Designing a nanobody against a winged helix-turn-helix protein

The starting design was a nanobody that sat mainly against the strands of its target, a winged helix-turn-helix domain-containing protein from Betaproteobacteria.

Target sequence: MQTIYTDTSNAAQRARLLDRLRTGPVSTFEARKNLEIMHPAGRIKELKDQGHKIEKLWVQEETETGVLHRIALYVLTGGEA

Starting nanobody: EVQLVESGGGVVQPGGSLRLSCVASRINSKLLFVAWYRQTPGNQRDWLATIDDEGRSIYADSVKGRFTVSRDNAKNTVYLQMNSLRPEDTALYYCRDGLSFYWGQGTLVTVSS

A model of the two together, with the target as the first chain:
């Protein structure tokens, strides 16, 4: 049996994302795939509105076809609660 | 994925400085963005600093002002300059490509008198 995130509320998504951010940077790719958050940027904005200090970096990645893509990477930078 | 190799660890006295290096293990790998972590036994890895492909950097509050991350694109190398070292900075230090789940062997830093 696989654990599936069944609470789809924004509050549950923010809790998962914040917990993950405390352990290091998280990309939009990881947030969607591993945290089941379809709109990570929206959850990040909400966390910032709640007072968390989250910075965004861009990382370029070259696809198999040679096209460069920019991927957002989110970083929790401060000791907040 | 890019495989990264950490080096430059060693033993240093409190208040001392040390510079760690992070290089790609493959000849043609570009360092797109690099995050530094450290780990003590029995604990999870702690994020320390990140530098992106344009040289912009962010730091954890615990090391801000003491650690500086930088990059040398000609050598495809990222550095972590550690100043004002304390015994609590003793740990195994890792660099990681931020899009990768790969962890290297790490480089050990010991700060003791």
């Amino acid at each position: 049996m696989q654990t599936i995130y069944t609470d789809t509320s924004n509050a549950a998504q923010r809790a998962r994302l914040l917990d993950r951010l405390r352990t290091g940077p998280v990309s939009t790719f990881e947030a969607r795939k591993n945290l089941e958050i379809m709109h990570p940027a929206g959850r990040i904005k909400e966390l910032k509105d709640q007072g968390h200090k989250i910075e965004k970096l861009w990382v370029q990645e070259e696809t198999e076809t040679g096209v460069l893509h920019r991927i957002a990477l989110y970083v929790l930078t401060g000791g907040e609660a | 994925e890019v495989q990264l190799v950490e080096s430059g660890g060693g033993v240093v006295q409190p208040g001392g400085s040390l510079r760690l290096s992070c290089v790609a293990s493959r000849i043609n790998s570009k360092l797109l963005f690099v995050a530094w972590y450290r780990q003590t036994p029995g604990n999870q890895r702690d994020w320390l600093a990140t530098i992106d492909d344009e040289g912009r950097s962010i730091y954890a509050d615990s090391v801000k002002g003491r650690f500086t991350v930088s990059r040398d694109n000609a050598k495809n190398t990222v550095y972590l300059q550690m100043n004002s070292l304390r015994p609590e900075d003793t740990a195994l230090y890792y660099c990681r490509d931020g899009l990768s789940f790969y962890w290297g062997q790490g480089t050990l830093v010991t700060v003791s008198s």

Numbering runs sequentially along each chain and follows no antibody scheme. In CDR1, Leu32 lay against target residues Val59, Gln60 and Glu61, and Phe33 against Val59 and Leu73. In CDR2, Thr50, Asp52 and Ile58 gathered around the target's Leu57. In CDR3, Leu99 met target Ile71 and Phe101 met the helix residue Glu30. Framework Trp47 covered the target's Gly24, Pro25, Val75 and Thr77. All structures and changes in binding were computed, not measured.

Each step altered the best design so far, called the template.

1. D52L/F101G left predicted binding about the same. In the template, Asp52 had touched target Leu57 and Phe101 target Glu30. The variant could not be placed reliably, so contacts did not explain the tie. The starting design remained the template.

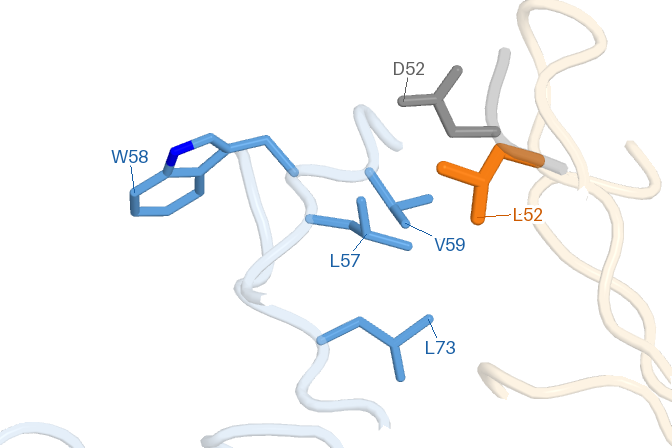
D52L, with the old side chain in gray, the new one in orange and target Leu57, Trp58, Val59 and Leu73 in blue. Dashes in these pictures mark polar contacts in a single prediction; the description keeps to bonds found in a majority of the models.

2. G98D/S100K was predicted to strengthen binding and became the template. Gly98 had only grazed target Leu73, whereas Asp98 also brushed Pro25, Ser27 and Glu30. Binder position 100 made no lasting contact before or after, and Thr50 eased away from target Leu57. Such light contacts left the gain largely unexplained.

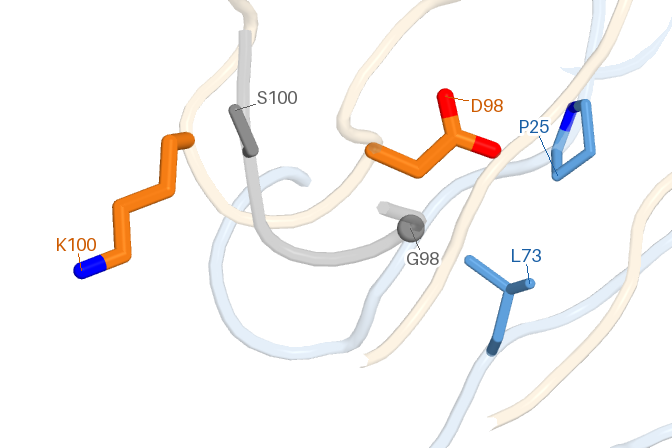
G98D/S100K, shown with target Pro25 and Leu73.

3. With T50W/L99H, the nanobody was predicted to bind more weakly. Thr50 had skimmed target Pro25, Leu57 and Leu73, while Leu99 had rested on Ile71. The new arrangement was uncertain, but tryptophan may have been too bulky, or histidine too polar for its hydrophobic neighbor.

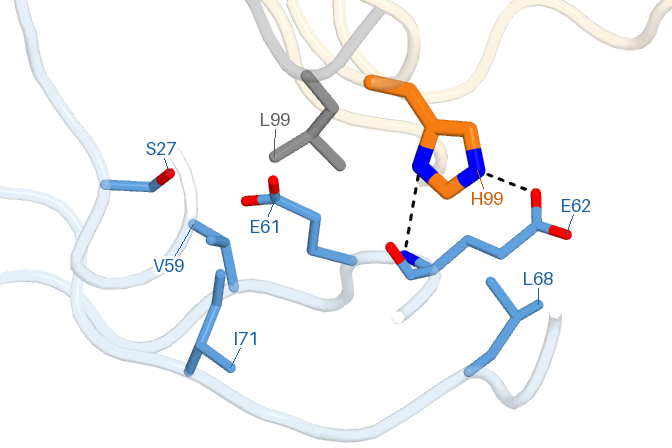
L99H, shown with target Val59, Glu61 and Ile71.

4. L32R/T50L made binding less likely, by the model. Arginine put a charge where Leu32 had met the target's nonpolar Val59, and leucine enlarged binder position 50. Either could have been costly, though no dependable structure emerged to show how.

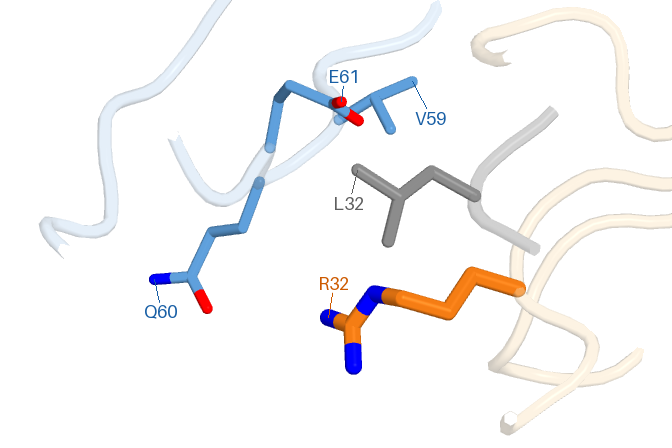
L32R beside target Val59, Gln60 and Glu61.

5. L32G/R96T was predicted to weaken binding. Glycine removed the side chain that had covered target Val59. Threonine removed a positive charge near target Arg20, which might have seemed helpful, yet any relief was apparently outweighed. The variant's own contacts were unresolved.

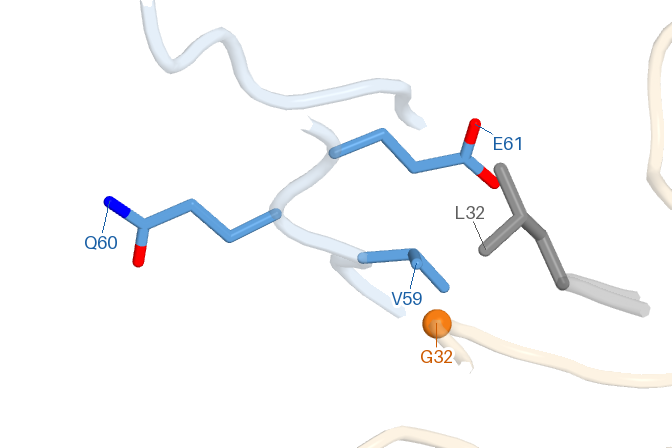
L32G beside target Val59, Gln60 and Glu61.

6. The F33E/L99P/F101L variant was predicted to bind much more weakly. Phe33 had spanned target Leu57, Trp58, Val59 and Leu73, Leu99 had met Ile71, and Phe101 had lain against Phe29 and Glu30. With no reliable placement, a charge on that hydrophobic patch and a proline constraining CDR3 were only plausible causes.

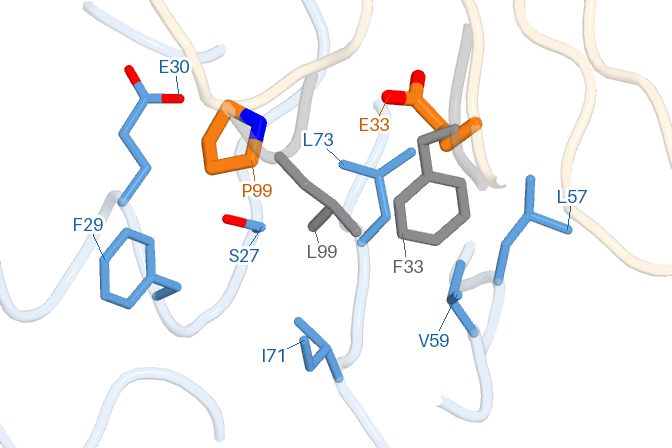
F33E/L99P overlaid on the template's pose, with target Leu57, Val59, Ile71 and Leu73.

7. F33W/R56F lowered the modelled likelihood of binding. Arg56 had donated a hydrogen bond to the backbone of target Trp58, which a phenylalanine side chain cannot do. Tryptophan may also have crowded the strand surface under binder position 33, but the new geometry was unclear.

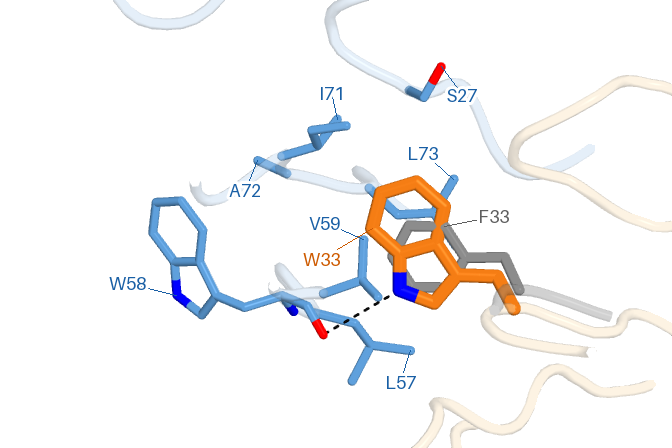
F33W among target Leu57, Trp58, Val59, Ile71 and Leu73.

8. After F33I/T50W/F101T, binding was predicted to be far weaker. The binder gave up rings that had faced the target's strands and helix, and again carried tryptophan near target Pro25. The model found no convincing fit, and the three effects could not be separated.

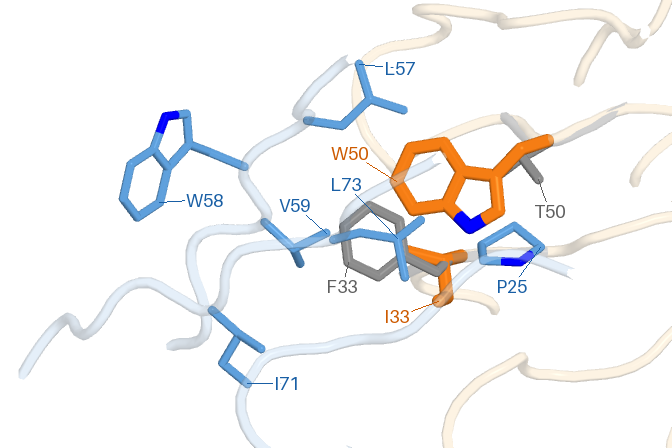
F33I/T50W overlaid on the template's pose, with target Pro25, Leu57, Val59 and Leu73.

9. L32Y/T50V was predicted to bind more tightly and replaced the step 2 design as the template. Tyr32 kept the contact with target Val59 and added Glu61. Val50 settled against target Pro25 and Leu73, which threonine had only skimmed, so trading a hydroxyl for a methyl may have suited this nonpolar spot. Elsewhere, Phe33 reached target Ala72, and Arg96 formed a salt bridge with target Glu30.

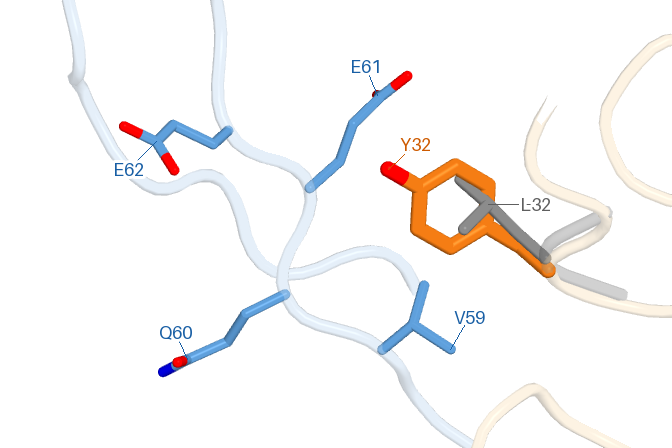
L32Y beside target Val59, Gln60, Glu61 and Glu62.

10. F33V/V50L weakened predicted binding. Of the broad patch that Phe33 had covered, Val33 retained only target Val59 and Leu73. Leu50 kept target Pro25 but exchanged Leu73 for Leu57 and Val75. The binder seemed to have shifted: its Asp61 gained a backbone hydrogen bond with target Thr77, while Tyr32 and Asp53 left target Val59 and Arg56 lost its bond to Trp58.

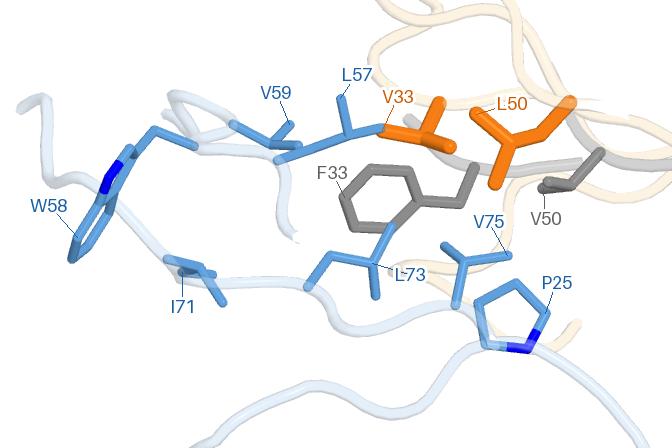
F33V/V50L among target Pro25, Leu57, Val59, Leu73 and Val75.

11. V50T/D52S/F101Y was less likely to bind, by the model. Tyr101 gained a hydrogen bond to target Glu30, but Arg96 lost its salt bridge there. Thr50 met target Leu57 in place of Pro25 and Leu73, Ser52 made only glancing contact, and Arg56 released target Trp58. The new bond apparently did not repay these losses.

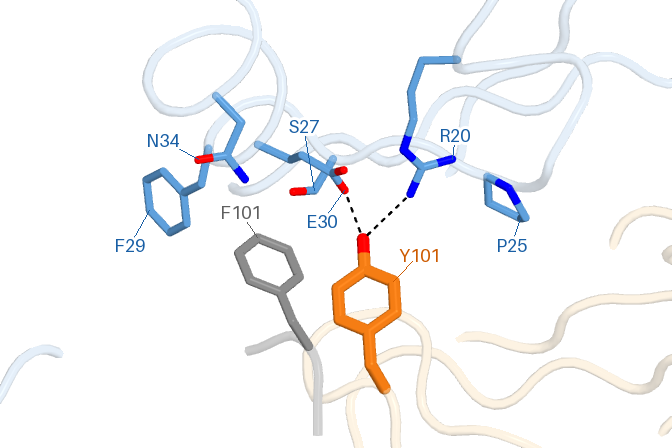
F101Y, shown with target Arg20, Phe29, Glu30 and Asn34.

12. I58H/L99G was predicted to weaken binding greatly. Ile58 had lain across target Glu55, Leu57 and Val75, and Leu99 against Ile71. Although the variant's position was uncertain, losing hydrophobic packing in two separate places was a reasonable explanation.

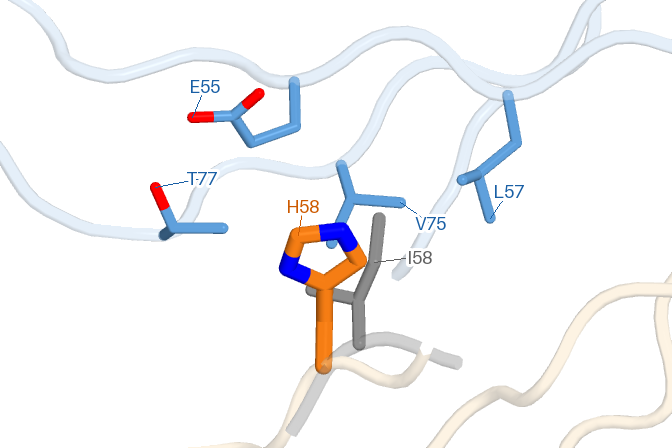
I58H beside target Glu55, Leu57, Val75 and Thr77.

13. Y32N/F33L/R56Y left the nanobody far less likely to bind, by the model. Both CDR1 side chains around target Val59 became smaller, and the arginine that had bonded to target Trp58 was gone. Poorer coverage of that strand may have contributed, but no trustworthy structure was available to check.

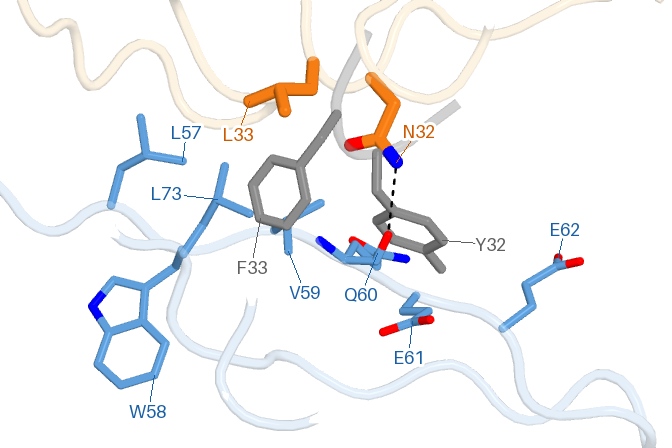
Y32N/F33L along target residues Leu57 to Glu62.

14. For F33L/D52L/R96W, predicted binding fell sharply. Tryptophan could not reproduce the salt bridge from Arg96 to target Glu30, and the leucines replaced two residues that had touched target Leu57. The new contacts were undetermined, so the lost charge pair was just one possible cause.

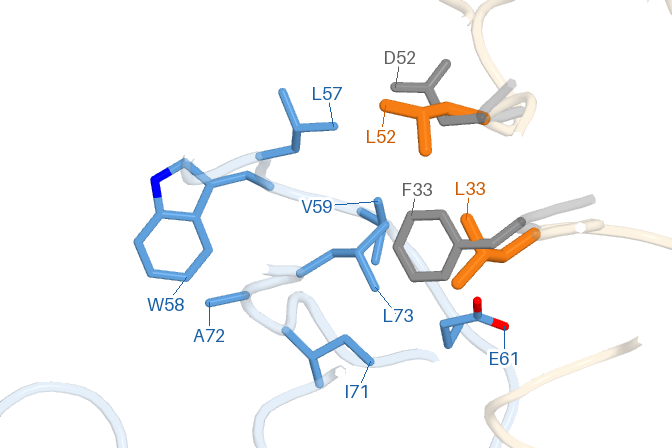
F33L/D52L among target Leu57, Trp58, Val59 and Leu73.

15. R56I/R96N/L99R was predicted to bind more weakly. Ile56 leaned on target Leu57 instead of bonding to Trp58. Neither Asn96 nor Arg99 held a stable contact, so the bridge to target Glu30 and the packing from position 99 onto Ile71 disappeared. Binder Asp98 now lay near Glu30, probably adding repulsion.

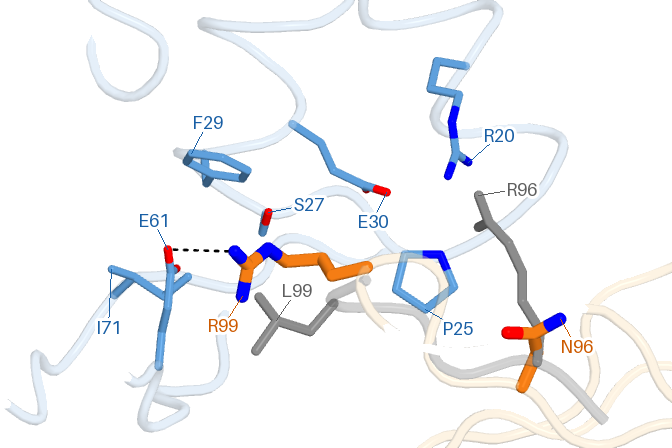
R96N/L99R, shown with target Arg20, Glu30 and Ile71.

16. F33A/L99I/F101E strengthened predicted binding, and this variant succeeded the step 9 design as the template. Ala33 only brushed target Val59 and Leu73, but Ile99 reached both, along with Glu61 and Ile71, perhaps taking over surface that the ring had vacated. Glu101 formed a salt bridge with target Lys33, despite lying near the like-charged Glu30. Binder Asp98 also closed onto target Leu73 as Val50 left it.

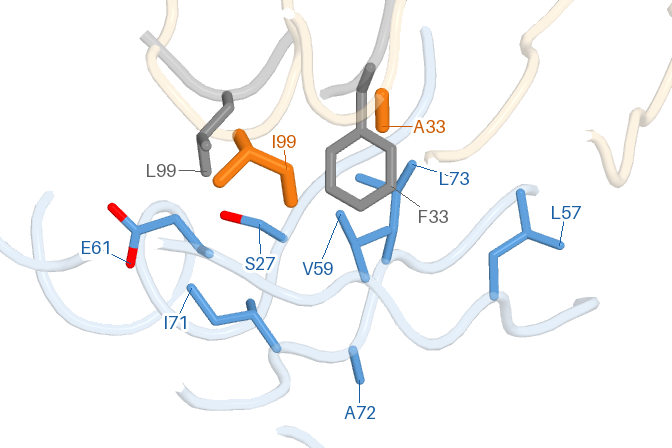
F33A/L99I among target Val59, Glu61, Ile71 and Leu73.

17. Y32L/D52N/R56K was predicted to bind more tightly and was kept. Asn52 stayed on target Leu57 and bonded to the backbone of Trp58, as Arg56 had done, while Lys56 merely grazed Leu57. Unlike charged aspartate, asparagine can donate a hydrogen bond, which may have helped. Leu32 retained target Glu61 but gave up Val59, Gln60 and a bond to the Glu62 backbone, and Lys100 lost a salt bridge to target Glu61, so contacts explained the gain only in part.

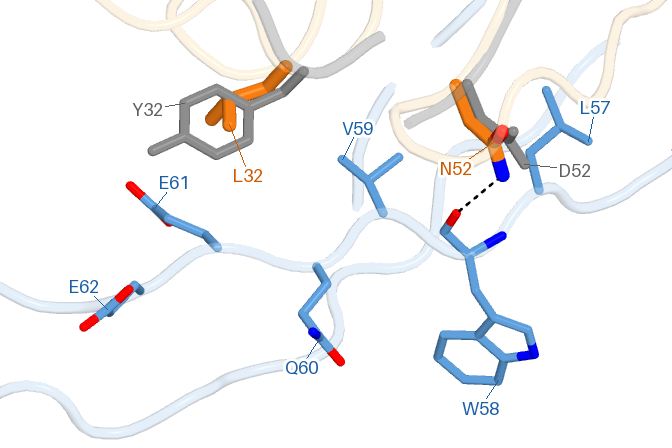
Y32L/D52N along target residues Leu57 to Glu62.

The step 17 design was the best overall and was predicted to bind far more tightly than the start. It carried F33A/T50V/D52N/R56K/G98D/L99I/S100K/F101E, with position 32 back at leucine.

Final nanobody: EVQLVESGGGVVQPGGSLRLSCVASRINSKLLAVAWYRQTPGNQRDWLAVINDEGKSIYADSVKGRFTVSRDNAKNTVYLQMNSLRPEDTALYYCRDDIKEYWGQGTLVTVSS

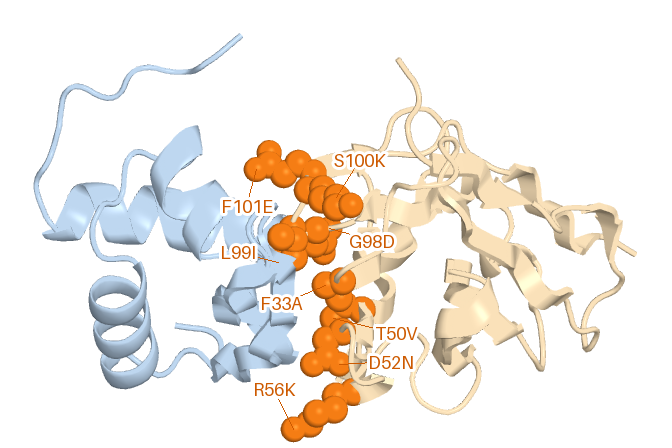
The whole final complex, with the target pale blue, the binder pale orange and side chains that differ from the start as orange spheres.

Because substitutions always came in groups, the preferences of single positions remained inferences. The predictions favored a hydrophobic center: binder Trp47 and Val50 on target Pro25, Ile58 across target Leu57 and Val75, and Ile99 on target Val59 and Ile71. Binder position 33 served as phenylalanine alongside Leu99, or as alanine alongside Ile99 and Glu101. Position 32 accepted leucine or tyrosine, and Asp98 fitted against target Pro25 and Leu73.

Around this center, the predictions favored polar partners for the target's exposed backbone and charged helix. Binder Asn52 and Asp53 bonded to the backbone of target Trp58 and Gln60, respectively, while Arg96 paired with target Glu30 and Glu101 with target Lys33. Designs fared worse in the model when they had leucine or tryptophan at binder position 50, anything but leucine or isoleucine at 99, no positive charge at 56, or a replacement for Arg96, even though that arginine sat near the target's Arg20.